The target was the DUF424 domain-containing protein from Methanomicrobiales.

Target sequence: MLLRIHRSAENREVVGICDRELVGKTLNEGPVSISITSAFFGDTPASEEEIRRALDTSDNITMFGERCITLAIEHGAIDRESCKFVEGIPYATIIRL

Starting antibody Fv, with VH and VL each numbered sequentially: VH: QVQLVESGGGVVQPGRSLRLSCAASGFTIGDYNTHWVRQAPGKGLEWVAVIDEFDVFIYSVDSVKGRFTISRDNSKNTLFLQMNSLRAEDTAVYYCAKANFSSLGSIYLSVWGQGTTVTVSS VL: QSVLTQPPSVSAAPGQKVTISCSGSSSNIGAYGVSWYQQLPGTAPKLLIYDNNKRPSGIPDRFSGSKSGTSTTLGITGLQTGDEADYYCGTGLTSVYRMVFGGGTKLTVL

Backbone model:
Amino acid sequence: MLLRIHRSAENREVVGICDRELVGKTLNEGPVSISITSAFFGDTPASEEEIRRALDTSDNITMFGERCITLAIEHGAIDRESCKFVEGIPYATIIRL
Amino acid sequence: QVQLVESGGGVVQPGRSLRLSCAASGFTIGDYNTHWVRQAPGKGLEWVAVIDEFDVFIYSVDSVKGRFTISRDNSKNTLFLQMNSLRAEDTAVYYCAKANFSSLGSIYLSVWGQGTTVTVSS
Amino acid sequence: QSVLTQPPSVSAAPGQKVTISCSGSSSNIGAYGVSWYQQLPGTAPKLLIYDNNKRPSGIPDRFSGSKSGTSTTLGITGLQTGDEADYYCGTGLTSVYRMVFGGGTKLTVL
């Protein structure tokens, strides 16, 4: 699993988490197109503990893939009903106010 | 001063293509979600497409799916809308807009261009 | 069709107050912040209100916004002839990064 933390121009922390094998894919379903890029998700493997820490501390998280979504559900960060799918790949966006 | 300026509109026949441009000044276009919104003659606003600030998500309205492509060239500080297979119902003024992401979990369009007119007629 | 419902027109005299309503659902206005846009005749839309009730710099305080449940209201006091315009409510659906708009309300200042 990959993890990368960004700082937006509006000074918001934005986190990308994805299963490593998804990097480089462009996914399309209906009105949505998603590019899973190394620029956003990084190229360095992250531990499950690093990912759990990001799930606890970050207010804006974008996640793609079965493994990272399963980890987030097991951690209690999301429920399965809040997950979406694109080309059969699960994803979620977590925004905490 | 923050500004968006659209160009590339015109009169074209159905089935043809146009490419709209939106030049940004006073801010970096790649730092924000950027949108196209259109307005048919005498009608209301219709959202068309968005590209997010990280180039991860592109969304478009169903009526333009597979025909329109939003893109951005950050080196030129410019947003684009490639419009293929144009139809009469695509006739509208096309606005580009800069979005802000609010802490209340919403998007709002903080800066609008003046629009460029696309007319599709046989 | 618009997913957000606005009256097609409202009118009031100069100096009076008017309100413009916008109704949605739990999946849009009920879940996300509301913005309002003014479109003067022959011009582009301009942001008036964001996050339900906040004004960007340069918008006078006679423009106000409120939200209750799935409904939102734009208030305009001290009406001027220059306020004659189309007004749109909007909300951004952050899960898909899209905007949805109301059908617009034409304000006439008599």

All structures and binding effects here were computed rather than measured, and may be mistaken.

The first trial made the substitution VH F54L in CDR-H2, where the phenylalanine rested against target H6, V14 and F40. Predicted affinity decreased sharply, and the starting design remained the parent sequence. The variant could not be placed reliably on the target. Leucine is also hydrophobic, but probably could not cover this patch as a broad, flat ring did.

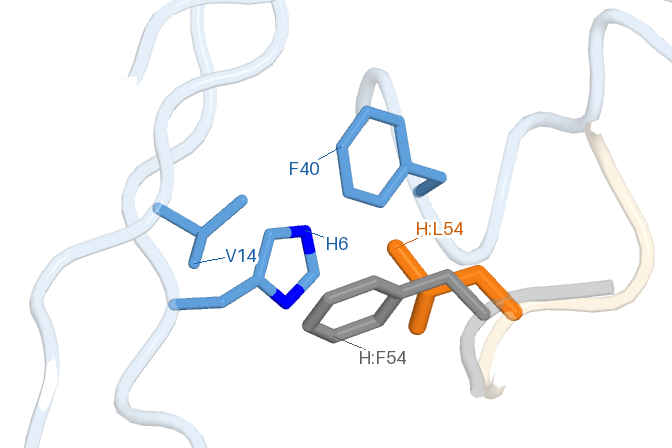
VH F54L overlaid on the parent pose near target H6, V14 and F40, with the old side chain gray, the new one orange and target residues blue. In every panel, a dashed line is a polar contact in that particular model; only those that persist from model to model count as bonds in the text.

VH F57M replaced another CDR-H2 ring, which lay against I34, T62, F64 and Y91 on the target's strands. Computed binding went far down, and no dependable binding geometry emerged. A flexible methionine may have been a poor match for this partly aromatic surface.

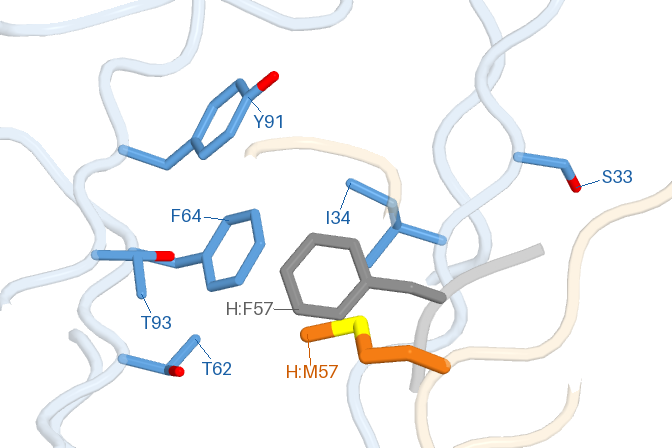
VH F57M among target S33, I34, T62, F64, Y91 and T93.

In the same loop, VH E53I removed a glutamate that only grazed target S8 and A9. The modelled interface deteriorated severely, leaving the binder's position uncertain. Such light contacts did not explain the loss, although the negative charge may have complemented the target's R12.

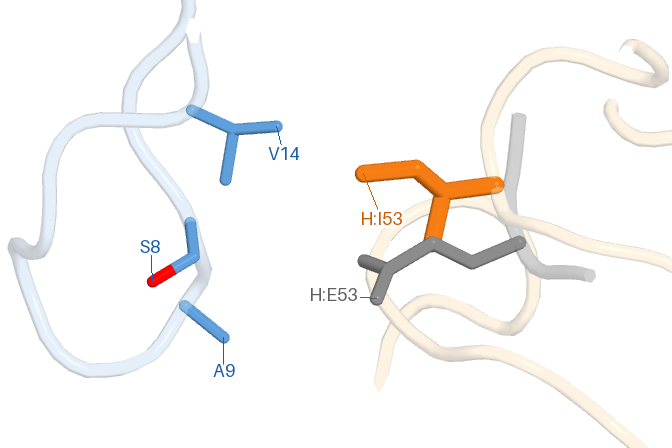
VH E53I near target S8, A9 and V14.

The fourth trial, VH D31Y, altered a CDR-H1 aspartate that leaned on target loop residue A9. It was predicted to diminish binding. With no reliable model of the complex, it was unclear whether the added bulk or the lost charge was responsible.

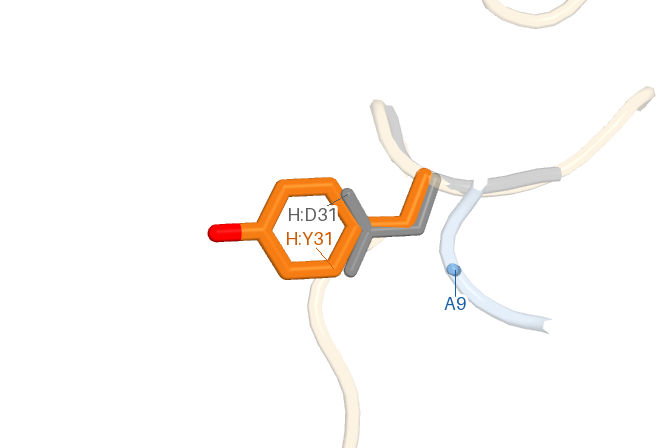
VH D31Y beside target A9.

VH N100S shortened a CDR-H3 asparagine that lay against target E10 and hydrogen-bonded to it. Predicted affinity was essentially unchanged, and the parent sequence was kept. Serine made only glancing contact with E10, which suggested that the asparagine's hydrogen bond contributed little overall.

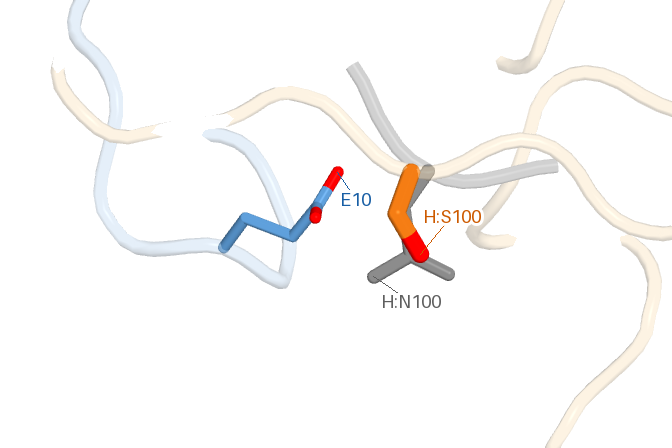
VH N100S beside target E10.

VH N100D exchanged that same E10-binding amide for a carboxylate of similar size. Computed binding went down steeply, and the variant had no well-defined placement. Since serine had been tolerated, repulsion from the target's glutamate was a likelier cause than the loss of a hydrogen bond.

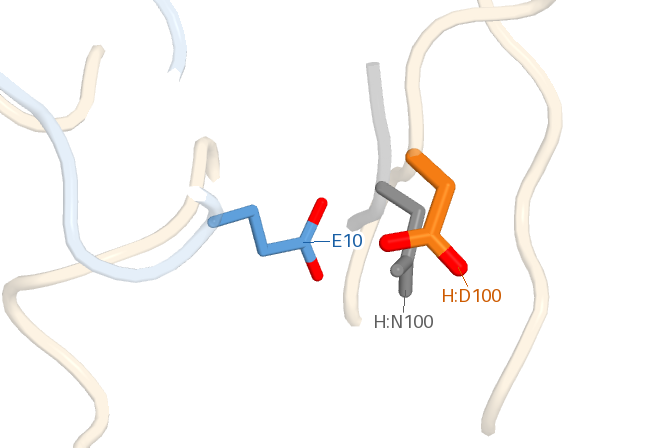
VH N100D beside target E10.

The seventh trial introduced VH I58K in CDR-H2, where the isoleucine's backbone was hydrogen-bonded to the backbone of target S33. Predicted affinity increased greatly, and the variant became the parent sequence. Lysine preserved the backbone bond and also settled against S33. A long side chain with a charged tip may have suited this strand edge, but the small change in contacts did not account for so large a gain.

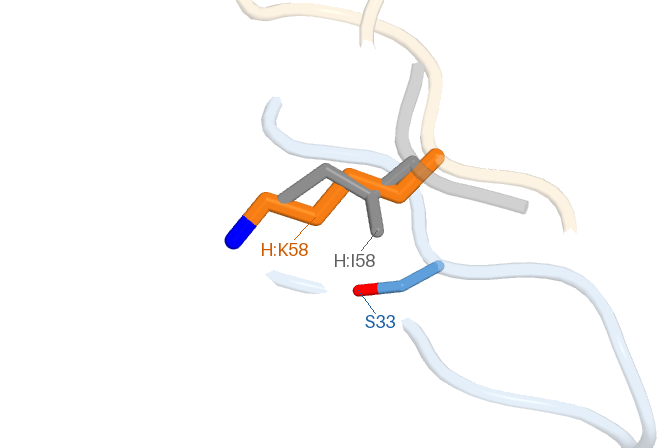
VH I58K beside target S33.

On this new background, VH F54S put a small polar residue in place of the ring touching target H6, V14 and F40. The modelled interface deteriorated drastically, with no trustworthy arrangement of the partners. Serine presumably left the largely hydrophobic patch uncovered.

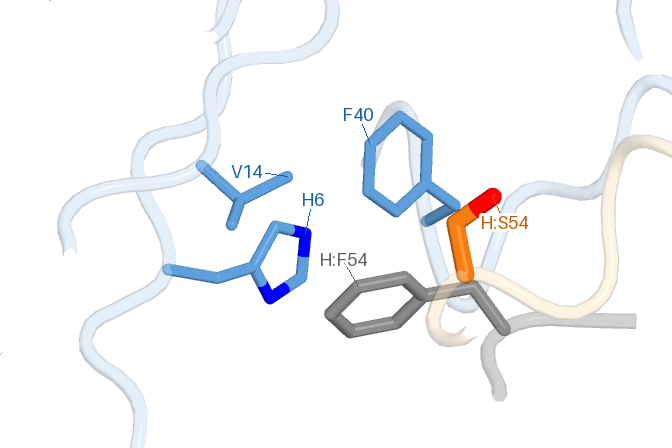
VH F54S near target H6, V14 and F40.

VH F57L tested a branched aliphatic residue where phenylalanine met target I34, T62, F64 and Y91. A large decrease in predicted affinity followed, and the new contacts could not be established. Together with the methionine result, this implied that the site depended on ring shape as well as hydrophobicity.

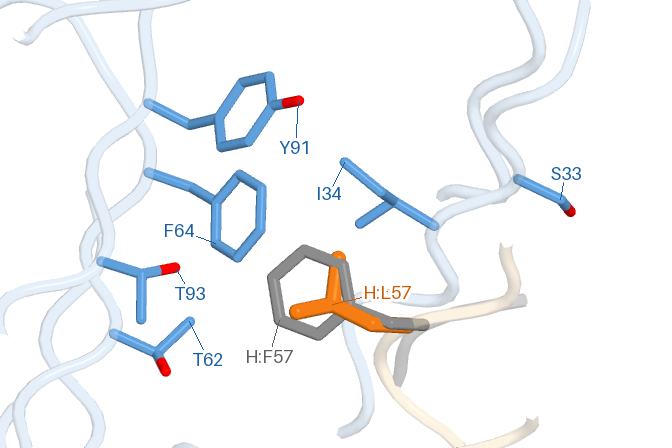
VH F57L among target S33, I34, T62, F64, Y91 and T93.

In the tenth trial, VH A99N enlarged a CDR-H3 alanine that scarcely reached target E10. The substitution was predicted to diminish binding strongly and gave no credible pose. Target contacts offered no explanation, though a larger, polar side chain might have disturbed the base of the loop.

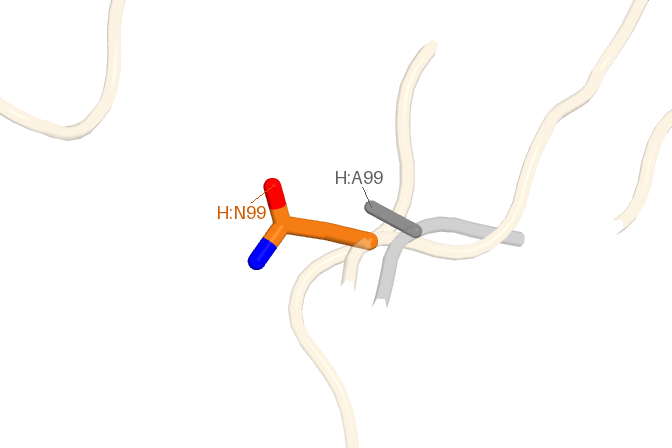
VH A99N, with no target residue close enough to be drawn.

The next trial combined VH K58I+F101Y with VL M99W. VH K58 paired with and rested on target S33, while VH F101 in CDR-H3 lay against R12 and hydrogen-bonded through its backbone to E10. VL M99, in CDR-L3, had no persistent target contact. Computed binding went down markedly. Both VH positions nevertheless kept their interactions, and the tryptophan formed no lasting one, so the contacts did not reveal the cause. Undoing the favorable VH I58K substitution was the leading suspect, although this trial did not isolate it.

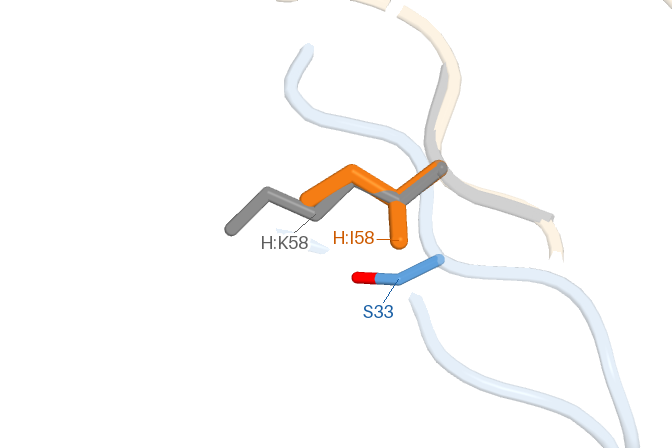
VH K58I beside target S33.

VH K58Y alone then replaced the lysine alongside target S33 with an aromatic residue. Predicted affinity decreased, and lysine stayed in the parent sequence. Tyrosine retained both the backbone bond and the contact with S33, so the preference for lysine perhaps arose from its charge or easier solvation.

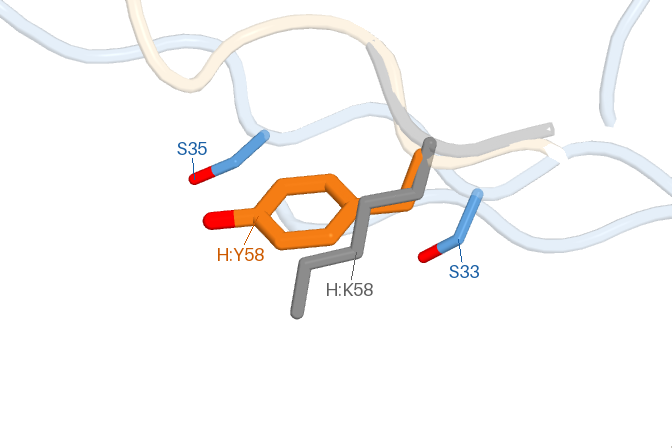
VH K58Y near target S33 and S35.

The thirteenth trial, VH G105L, added a side chain to a CDR-H3 glycine that just brushed L97 at the target's C terminus. The modelled interface improved, and the substitution was carried forward. The new leucine nestled against target I95 and L97, while the adjacent VH L104 gained contacts with target D59, N60 and I95. The benefit probably came from burying more hydrophobic surface, possibly helped by a less flexible loop that held its neighbor against the target.

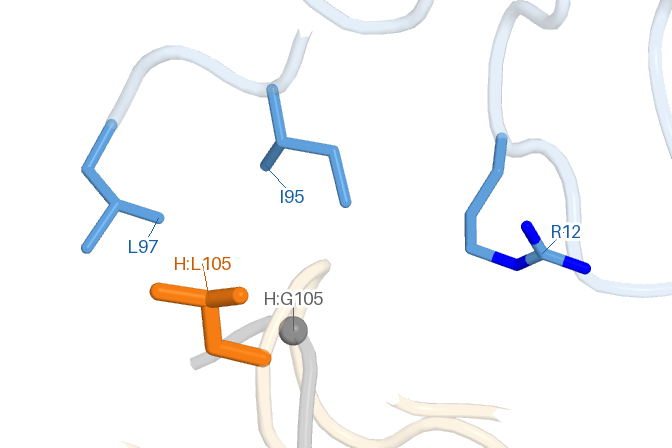
VH G105L near target R12, I95 and L97.

VH N33D+N100T+I107V changed the asparagine bonded to target E10, along with N33 in CDR-H1 and I107 in CDR-H3, neither of which consistently touched the target. Computed binding went down by a wide margin. Threonine hardly reached E10, and the other two positions still lacked stable contacts. Serine had given up the same hydrogen bond without penalty, so threonine's branching, the added negative charge or altered loop support were more plausible causes, but they could not be separated.

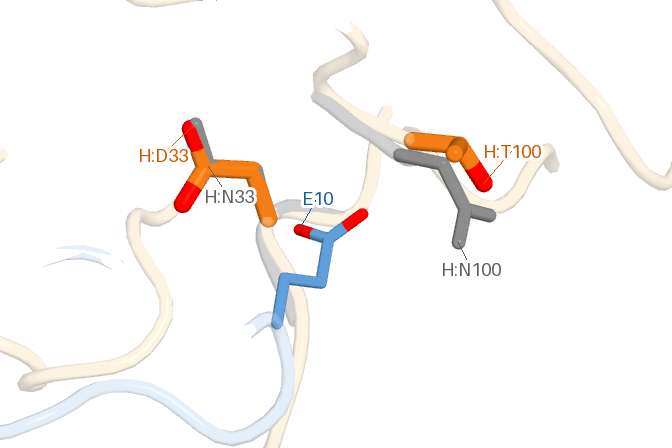
VH N33D+N100T with target E10.

VH F54M offered a flexible, sulfur-containing chain in place of the phenylalanine against target H6, V14 and F40. Predicted affinity decreased substantially, and the complex could not be modelled with confidence. Leucine, serine and methionine had now all fared poorly here, supporting a need for the aromatic ring.

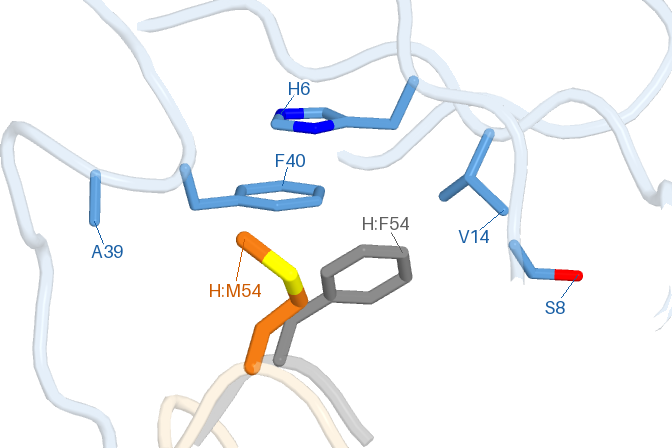
VH F54M overlaid on the parent pose near target H6, S8, V14, A39 and F40.

The sixteenth trial joined VH N100S to VL T94D+M99W. Beforehand, VH N100 was hydrogen-bonded to target E10, VL T94 in CDR-L3 lightly touched target K84, and VL M99 made no sustained contact. The combination was predicted to boost binding, and all three substitutions entered the parent sequence. VL D94 formed a hydrogen bond from its backbone to K84, whereas VH S100 only skimmed E10 and VL W99 had no regular partner on the target. VH K58 stopped leaning on S33 but kept its backbone bond. An aspartate near the target's lysine offered a plausible electrostatic benefit, especially as VH N100S had earlier been neutral, but neither VL substitution was tested alone.

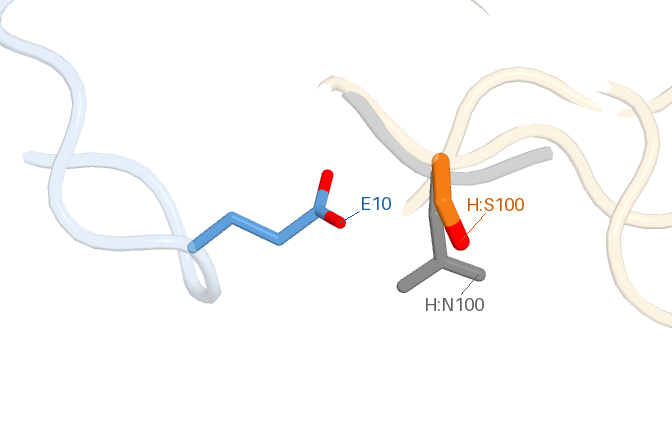
VH N100S with target E10.

VH S100E then placed a longer, acidic side chain where serine had been in faint contact with target E10. The modelled interface deteriorated greatly. The binder adopted a different pose, in which the glutamate hydrogen-bonded to the backbone of target A9. As with aspartate at this position, repulsion from E10 was the likely cause.

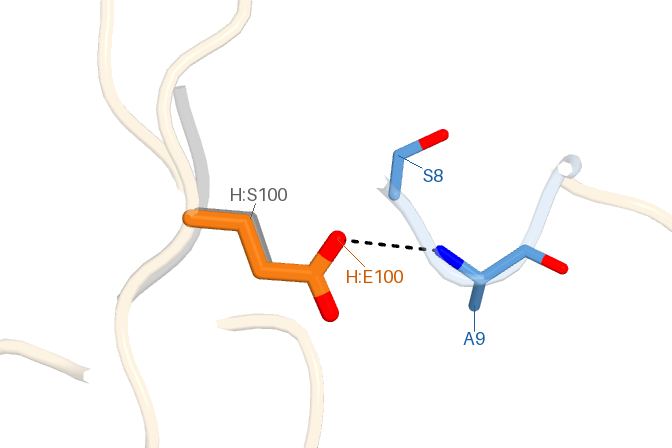
VH S100E near target S8 and A9, with the parent binder overlaid on the new pose.

VH F101Y, now on its own, added a hydroxyl to the residue that rested on target R12 and bonded through its backbone to E10. Computed binding stayed about level, so the parent sequence was retained. Tyrosine preserved both interactions, although the bond between VL D94 and target K84 disappeared. Either ring apparently served against R12, and the VL hydrogen bond itself seemed dispensable.

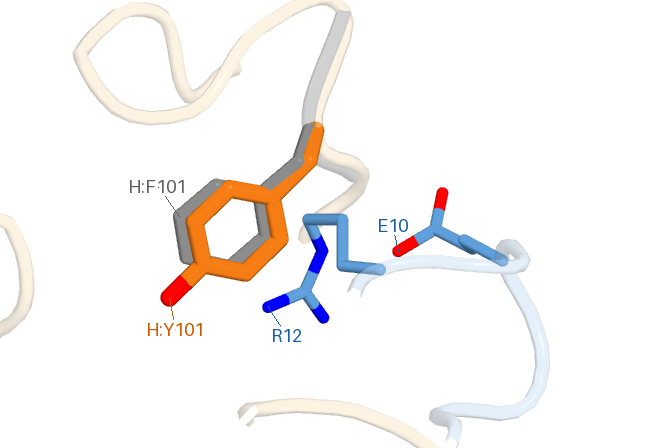
VH F101Y near target E10 and R12.

The best design overall carried VH I58K+N100S+G105L and VL T94D+M99W. Its predicted affinity was far above that of the start, and its interface was modelled with confidence.

Final sequence: VH: QVQLVESGGGVVQPGRSLRLSCAASGFTIGDYNTHWVRQAPGKGLEWVAVIDEFDVFKYSVDSVKGRFTISRDNSKNTLFLQMNSLRAEDTAVYYCAKASFSSLLSIYLSVWGQGTTVTVSS VL: QSVLTQPPSVSAAPGQKVTISCSGSSSNIGAYGVSWYQQLPGTAPKLLIYDNNKRPSGIPDRFSGSKSGTSTTLGITGLQTGDEADYYCGTGLDSVYRWVFGGGTKLTVL

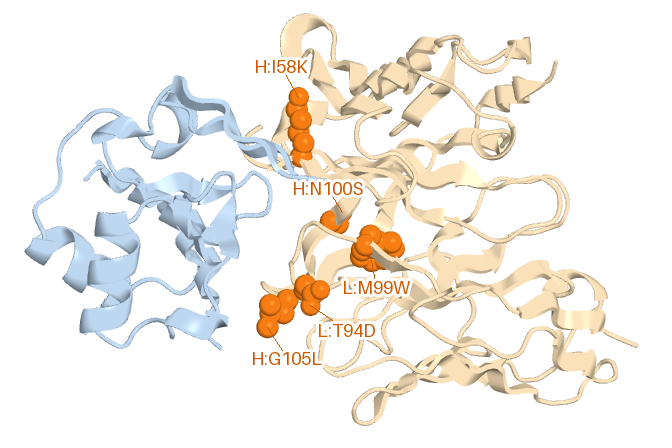
The whole final complex, with the target pale blue, the binder pale orange and the side chains that differ from the start as orange spheres.

The predictions favored a binder whose CDR-H2 and adjoining framework ran along a target strand, with the backbones of VH V56, K58 and S60 bonded to target S35, S33 and P31. They favored phenylalanine at VH 54, against target H6, V14 and F40, and at VH 57, against I34, T62, F64 and Y91. Lysine was preferred at VH 58 and glutamate at VH 53, which formed a salt bridge with target R12 in the final model. In CDR-H3, the preferred pattern was alanine at 99, serine or asparagine at 100, an aromatic ring at 101, and leucines at 104 and 105 near the target's C terminus. Aspartate at VL 94, near target K84, and tryptophan at VL 99 were supported only as part of a combination. The models argued against nonaromatic replacements at VH 54 and 57, tyrosine at VH 31, and negative charge at VH 100 beside target E10.